Q: The target is a DUF1488 family protein from Pseudomonadota: MAPWPCDGGLCFTVYVDGVRVTAHATAATLQLHFDAPNPGDAALARAFYAHIERLQVEAVARYRLHPNAERKVHVTGLPMT

The starting nanobody, numbered sequentially, is: QVQLQESGGGLVQAGGSLRLSCAASGSSFRIDKMGWYRQAPGKEREQVAGILSDGTINYADSVKGRFTISRDNDTVYLQMNSLKPEDTAVYYCAARVRLPSLGPVLLGYWGQGTQVTVSS

Computed backbone of the complex, before any changes:
Amino acid sequence: MAPWPCDGGLCFTVYVDGVRVTAHATAATLQLHFDAPNPGDAALARAFYAHIERLQVEAVARYRLHPNAERKVHVTGLPMT
Amino acid sequence: QVQLQESGGGLVQAGGSLRLSCAASGSSFRIDKMGWYRQAPGKEREQVAGILSDGTINYADSVKGRFTISRDNDTVYLQMNSLKPEDTAVYYCAARVRLPSLGPVLLGYWGQGTQVTVSS
Repeated sequence: MAPWPCDGGLCFTVYVDGVRVTAHATAATLQLHFDAPNPGDAALARAFYAHIERLQVEAVARYRLHPNAERKVHVTGLPMT
Repeated sequence: QVQLQESGGGLVQAGGSLRLSCAASGSSFRIDKMGWYRQAPGKEREQVAGILSDGTINYADSVKGRFTISRDNDTVYLQMNSLKPEDTAVYYCAARVRLPSLGPVLLGYWGQGTQVTVSS
């Protein structure tokens, strides 16, 4: 599924061991760590697609550390990987 | 940016009907797919119906024969007949769009949701 604007950033879907998880990357994270030049929808989406594998790996890794009933994960701050 | 505005939700008795509408607006976008999703309390959001730009339509098995999706330009409709209490949920309009700056890749947008409550 395509990423979508949410909560001052982008949300996207990842699957962790068959579980559907919603990942959230803030506009600040995408600008600071994933090369988005501004917080506009197109700029954030370009950053997402340019770094999609890294964003997915970070989301999966973070969810595995703290699984939760909401099936949500936040990709904020410095990448773990 | 693209905005989606839903309308038409409400309270209805079982066996009744409702018609949902969703208009997409904004600058410089082309719709690839529009559709309706729903989320009941404690459940995951599920697709109800979708319509592609080429006119291809799909429905969840649980609503086939009762719900009809249609589209007129950038507005999508969901006619919901023979409503059951199990249809109670927040219904979300969703669109998958192409923006000029994204080339062949796609971006999703969601409406705020409209409550549908079907009483027994």

The structures and the effects of each swap are computed predictions, not measurements.

Is P100R/V105I/L107E harmful or helpful to the complex?

A: Very harmful, the prediction says. In the starting design, CDR3 residue V105 rests on the target's Y49, L107 lies against its P3, P5 and D41, and P100 has no lasting contact. The mutant cannot be placed reliably. A glutamate beside the acidic D41 is a plausible cause, but the swaps can't be separated.

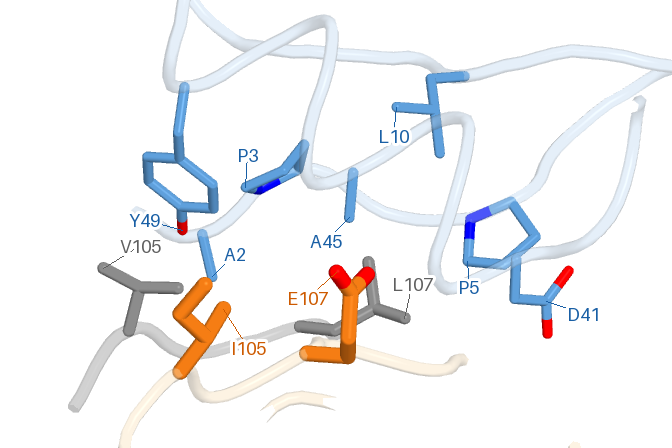
L107E and V105I on the earlier pose near target P3, P5, D41 and Y49, with old side chains gray, new ones orange and target residues blue. The close-ups each come from a single predicted structure, whose polar contacts are dashed; the text counts only contacts that most of the models share.

Q: Up, down or flat: how does Y109F affect binding?

A: Down, as modelled. Y109 in CDR3 leans on the target's P5 and hydrogen-bonds to its D41. Phenylalanine keeps the ring without the hydroxyl, and the pose becomes uncertain, suggesting that this polar group helps seat the loop.

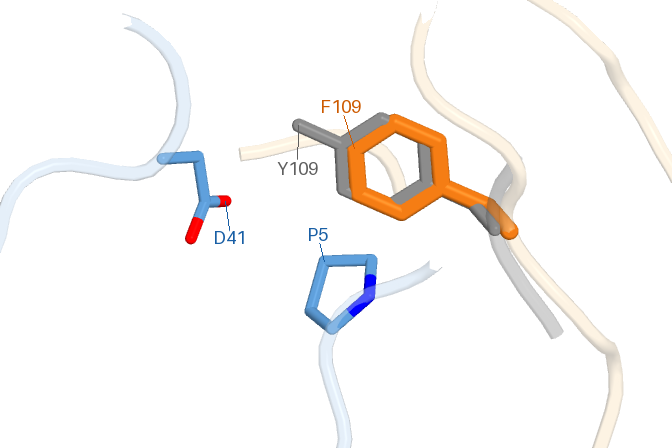
Y109F beside target P5 and D41.

Q: Does R96S/G108N/Y109F hold the target more tightly?

A: Seemingly not; its predicted grip loosens greatly. In CDR3, R96 touches the target's A2, and G108 forms a backbone-to-backbone hydrogen bond with its P3. No dependable pose emerges. Y109F is already costly alone, and the further drop could come from either other swap. The starting sequence remains the working design.

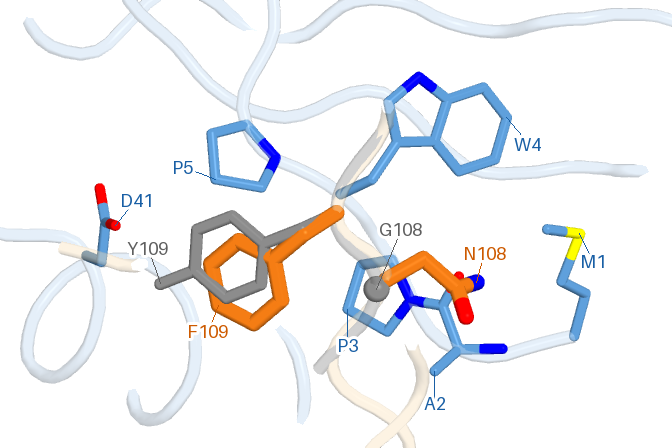
Y109F and G108N on the earlier pose, near target P3, P5 and D41.

Q: Assess whether S101G/V105W/L106V damages binding.

A: It doesn't; predicted binding improves greatly, and this becomes the working design. The CDR3 contacts persist: position 101 hydrogen-bonds through its backbone to the target's R46, position 106 does likewise to Y49, and position 105 still lies against Y49. Backbone bonds can survive a change of side chain, and tryptophan offers the tyrosine a broader surface than valine does, but no single swap can claim the gain.

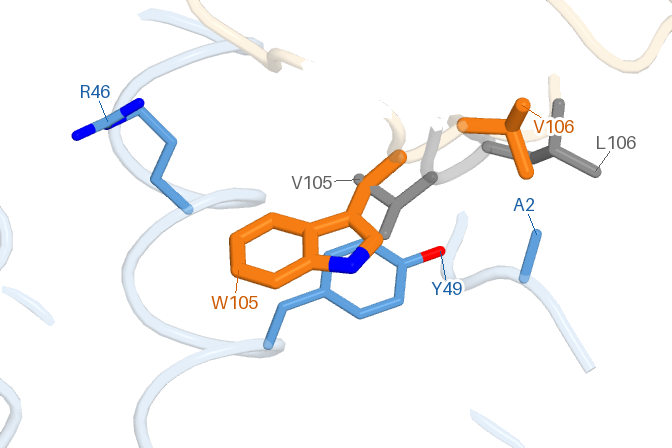
L106V and V105W with target A2, R46 and Y49.

Q: Would ordering W105F give me a better binder than I have now?

A: No, an equivalent one is expected. Phenylalanine meets the target's Y49 as tryptophan does, so the smaller ring appears sufficient. The working design keeps W105.

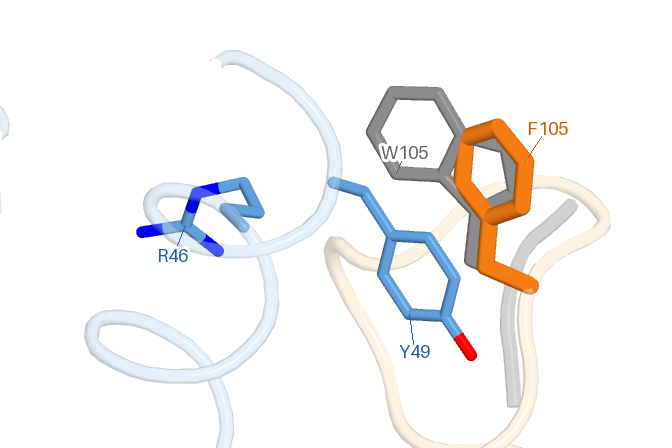
W105F near target R46 and Y49.

Q: Is L102G something I'd regret ordering, binding-wise?

A: Probably; computed binding gets worse. The working design's L102, in CDR3, covers A42, A45 and R46 on a target helix, and glycine gives that up. The loop's contacts shift: L99 reaches the target's A45 and R46, and the backbone bond to R46 passes from G101 to P100. Apparently that does not make up for the leucine.

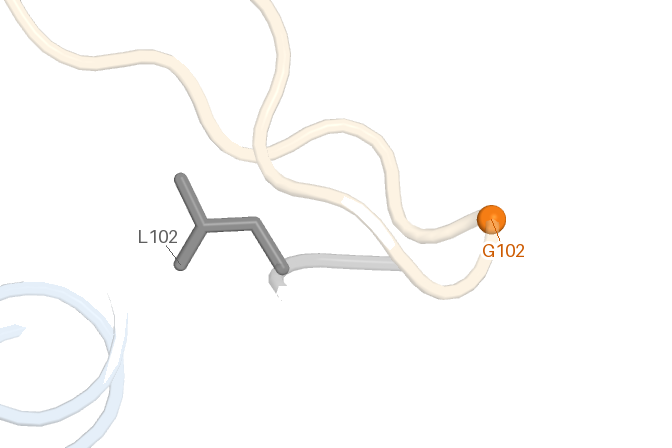
L102G, with the old binder laid onto the new pose and no target residue close enough to draw.

Q: Is W105Y harmful or helpful?

A: Neither; it is predicted to be roughly neutral. Tyrosine also sits against the target's Y49, and its hydroxyl brings no evident benefit. The aromatic side chains seem interchangeable here, and W105 stays.

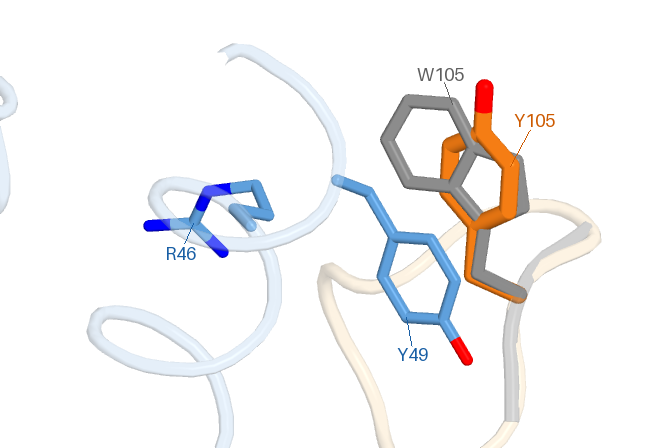
W105Y alongside target R46 and Y49.

Q: Up, down or flat for L102E?

A: Far down in the prediction. Glutamate might be expected to pair with the target's R46, but it finds no stable contact and loses leucine's hold on A42, A45 and R46. The backbone bond to R46 again moves from binder G101 to P100. As with glycine, the likely problem is lost nonpolar cover on the helix, and a charge may compound it.

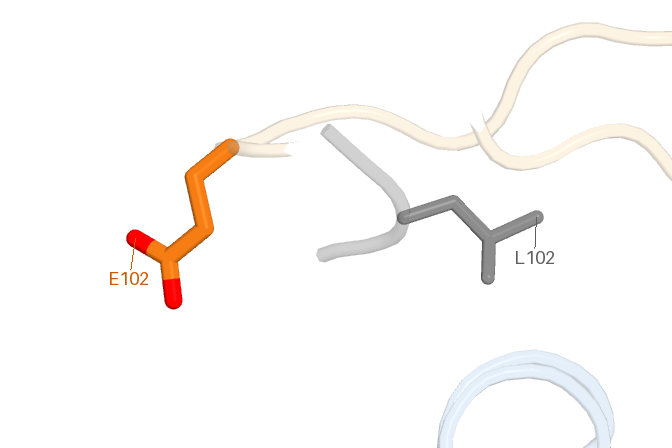
L102E, with the old binder superimposed on the new pose and no target residue within drawing range.

Q: Does P100F grip the target more tightly?

A: Seemingly not; the modelled grip is much looser. P100 only grazes the target's A42, and phenylalanine makes no lasting contact. Binder F29 gains a contact with A42, but L102 loses it, G101 loses its bond to target R46, and framework E44 loses its salt bridge to target R71. Such scattered changes suggest that the rigid proline helps shape CDR3.

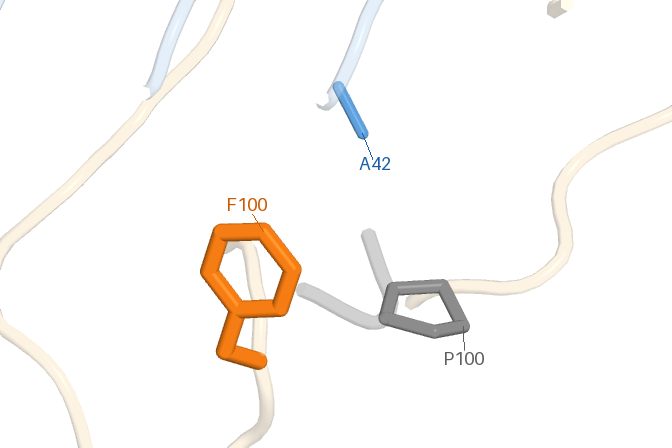
P100F near target A42, with the old binder laid onto the new pose.

Q: Assess whether L107S damages binding.

A: It does; predicted binding suffers badly. L107 lies among the target's P3, P5, D41 and A45, spanning the N-terminal stretch and the helix. With serine, the binder has no trustworthy placement. A small polar side chain probably cannot fill this largely nonpolar spot.

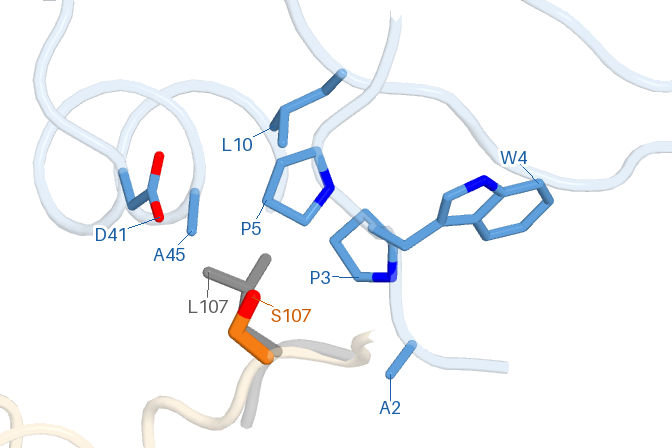
L107S on the earlier pose, among target P3, P5, D41 and A45.

Q: Would ordering G101L/L107I/G108I give me a better binder?

A: No, a much worse one is predicted. L101 lies against the target's R46 in place of glycine's backbone bond. I107 retains target P5, D41 and A45 but not P3, while I108 keeps the backbone bond to P3 and also touches A2. Elsewhere, binder L102 leaves A42 and A45, and framework E44 switches from target R71 to R20. Bulk replacing the glycines may displace the loop, though this mutant isolates no swap.

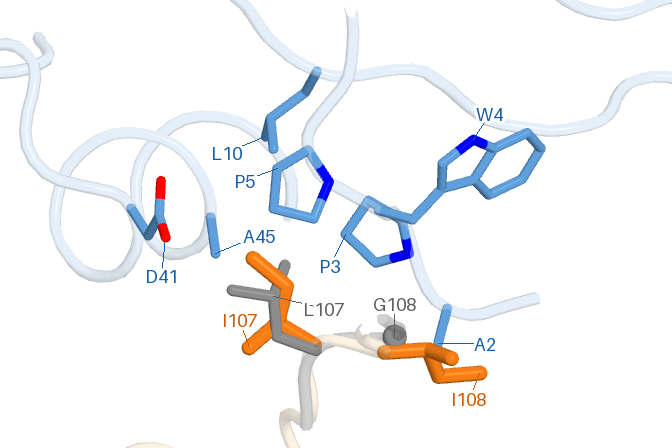
L107I and G108I near target A2, P3, P5, D41 and A45.

Q: Would I regret ordering L99H/G101S/L107Q?

A: Probably; binding is computed to get much worse, with no clear pose. L99 in CDR3 brushes the target's D41 and A42, G101 bonds to its R46, and L107 fills the spot by its P5 and A45. Polar glutamine at 107 is a suspect, given the serine result, but the other swaps may contribute.

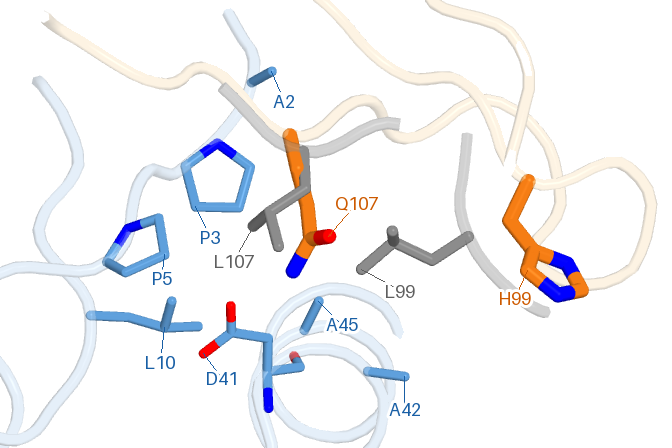
L107Q and L99H on the earlier pose, near target P3, P5, D41, A42 and A45.

Q: Is R96L harmful or helpful?

A: Helpful, by the prediction, and it joins the working design. Just before this swap, R96 has no persistent target contact, and leucine only skims the target's A2. A nonpolar side chain may suit that alanine better, but so light a touch doesn't really explain the gain.

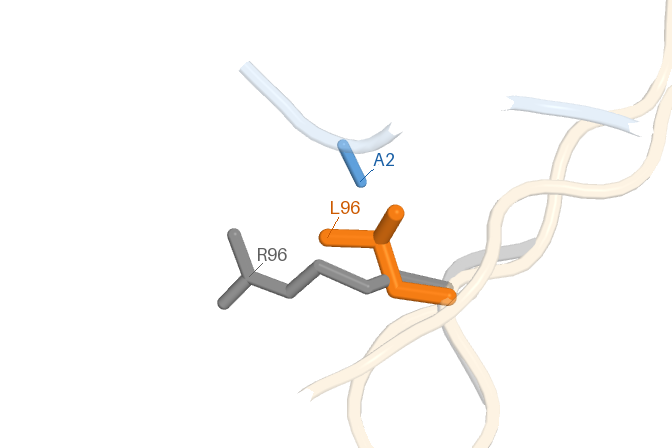
R96L next to target A2.

Q: Up, down or flat for P100K/G108N/Y109L?

A: Sharply down as modelled, and the pose is unresolved. The mutant replaces the proline near target A42, the glycine bonded to target P3, and the tyrosine that engages target P5 and D41. Leucine cannot supply the tyrosine's hydroxyl, and losing the proline may reshape the loop, but the blame can't be apportioned.

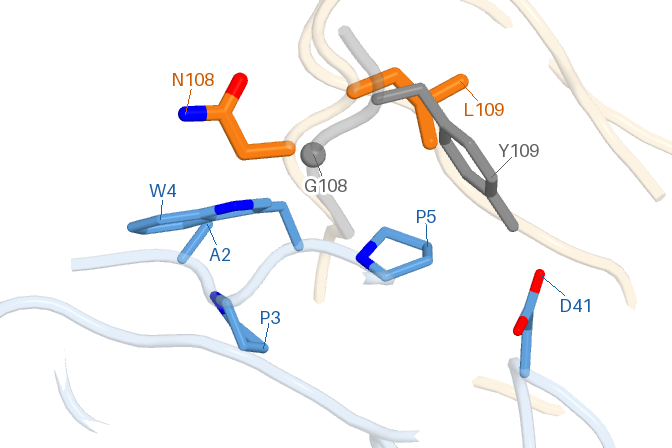
G108N and Y109L near target P3, P5 and D41.

Q: Does L107I hold on more tightly?

A: Seemingly yes; its predicted grip is firmer, so the working design takes it. Isoleucine keeps the target's P5, D41 and A45 while giving up P3. Its branching closer to the backbone may fit better, though the contacts don't show why. The result also suggests that the glycine swaps were the trouble in G101L/L107I/G108I.

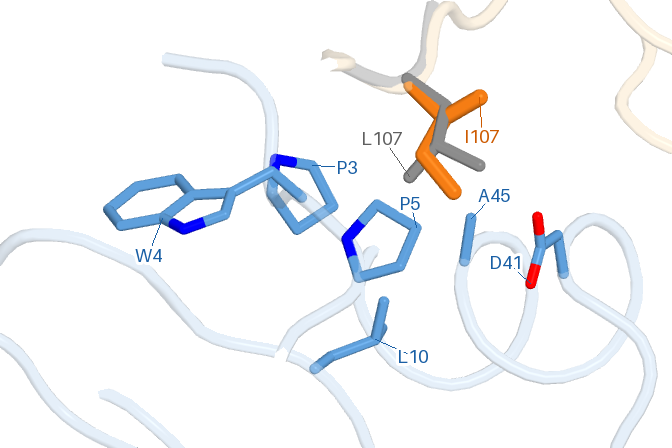
L107I among target P3, P5, D41 and A45.

Q: Assess whether Y109R damages binding.

A: It does; expected binding suffers greatly. Arginine still touches the target's P5 and forms a salt bridge with its D41, but the tyrosine ring no longer lies against D41. The binder's Q1 also loses its backbone bond and packing there. Along with Y109F, this suggests the site favors ring and hydroxyl together, and that an opposite charge is no substitute.

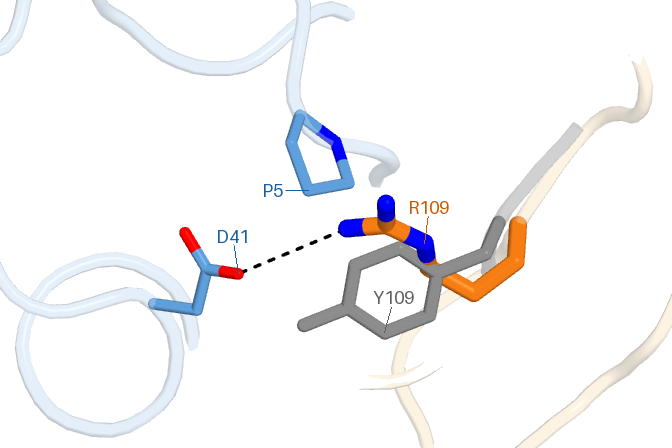
Y109R beside target P5 and D41.

Q: Which design comes out best overall?

A: The one carrying R96L/S101G/V105W/L106V/L107I, which has a confidently modelled interface and is predicted to bind far better than the start: QVQLQESGGGLVQAGGSLRLSCAASGSSFRIDKMGWYRQAPGKEREQVAGILSDGTINYADSVKGRFTISRDNDTVYLQMNSLKPEDTAVYYCAALVRLPGLGPWVIGYWGQGTQVTVSS

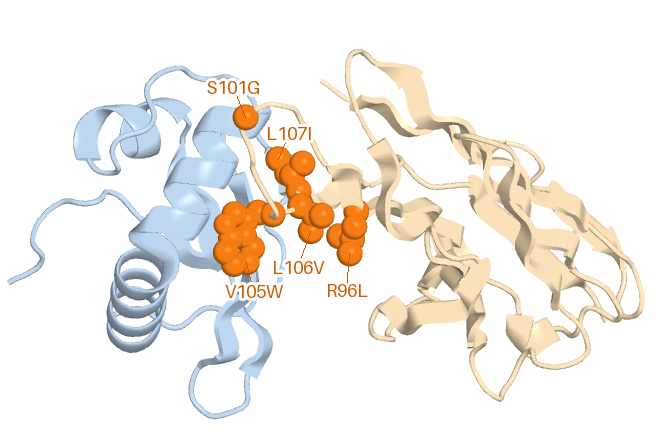
The whole final complex, with the target pale blue, the binder pale orange and side chains that differ from the start as orange spheres.

Q: What does this target want from a binder?

A: The predictions favor a mostly nonpolar CDR3 spread across the target's N-terminal stretch and the helix from D41 to Y49. They favor leucine at binder position 102 over target A42, A45 and R46, and isoleucine ahead of leucine at 107, against P5, D41 and A45. At 105, tryptophan, phenylalanine and tyrosine serve about equally against target Y49. Position 109 prefers tyrosine, for packing and a hydrogen bond to target D41, and 96 prefers leucine to arginine.

Backbone hydrogen bonds tie binder V106 to target Y49, G108 to P3 and Q1 to D41. Binder L99 adds packing against D41 and A42, and framework W110 rests on target W4.

The predictions argue against glycine or glutamate at 102, polar side chains at 107, and trading Y109 for a salt bridge. They also favor keeping P100 and, less certainly because those swaps only come in combinations, the glycines at 101 and 108.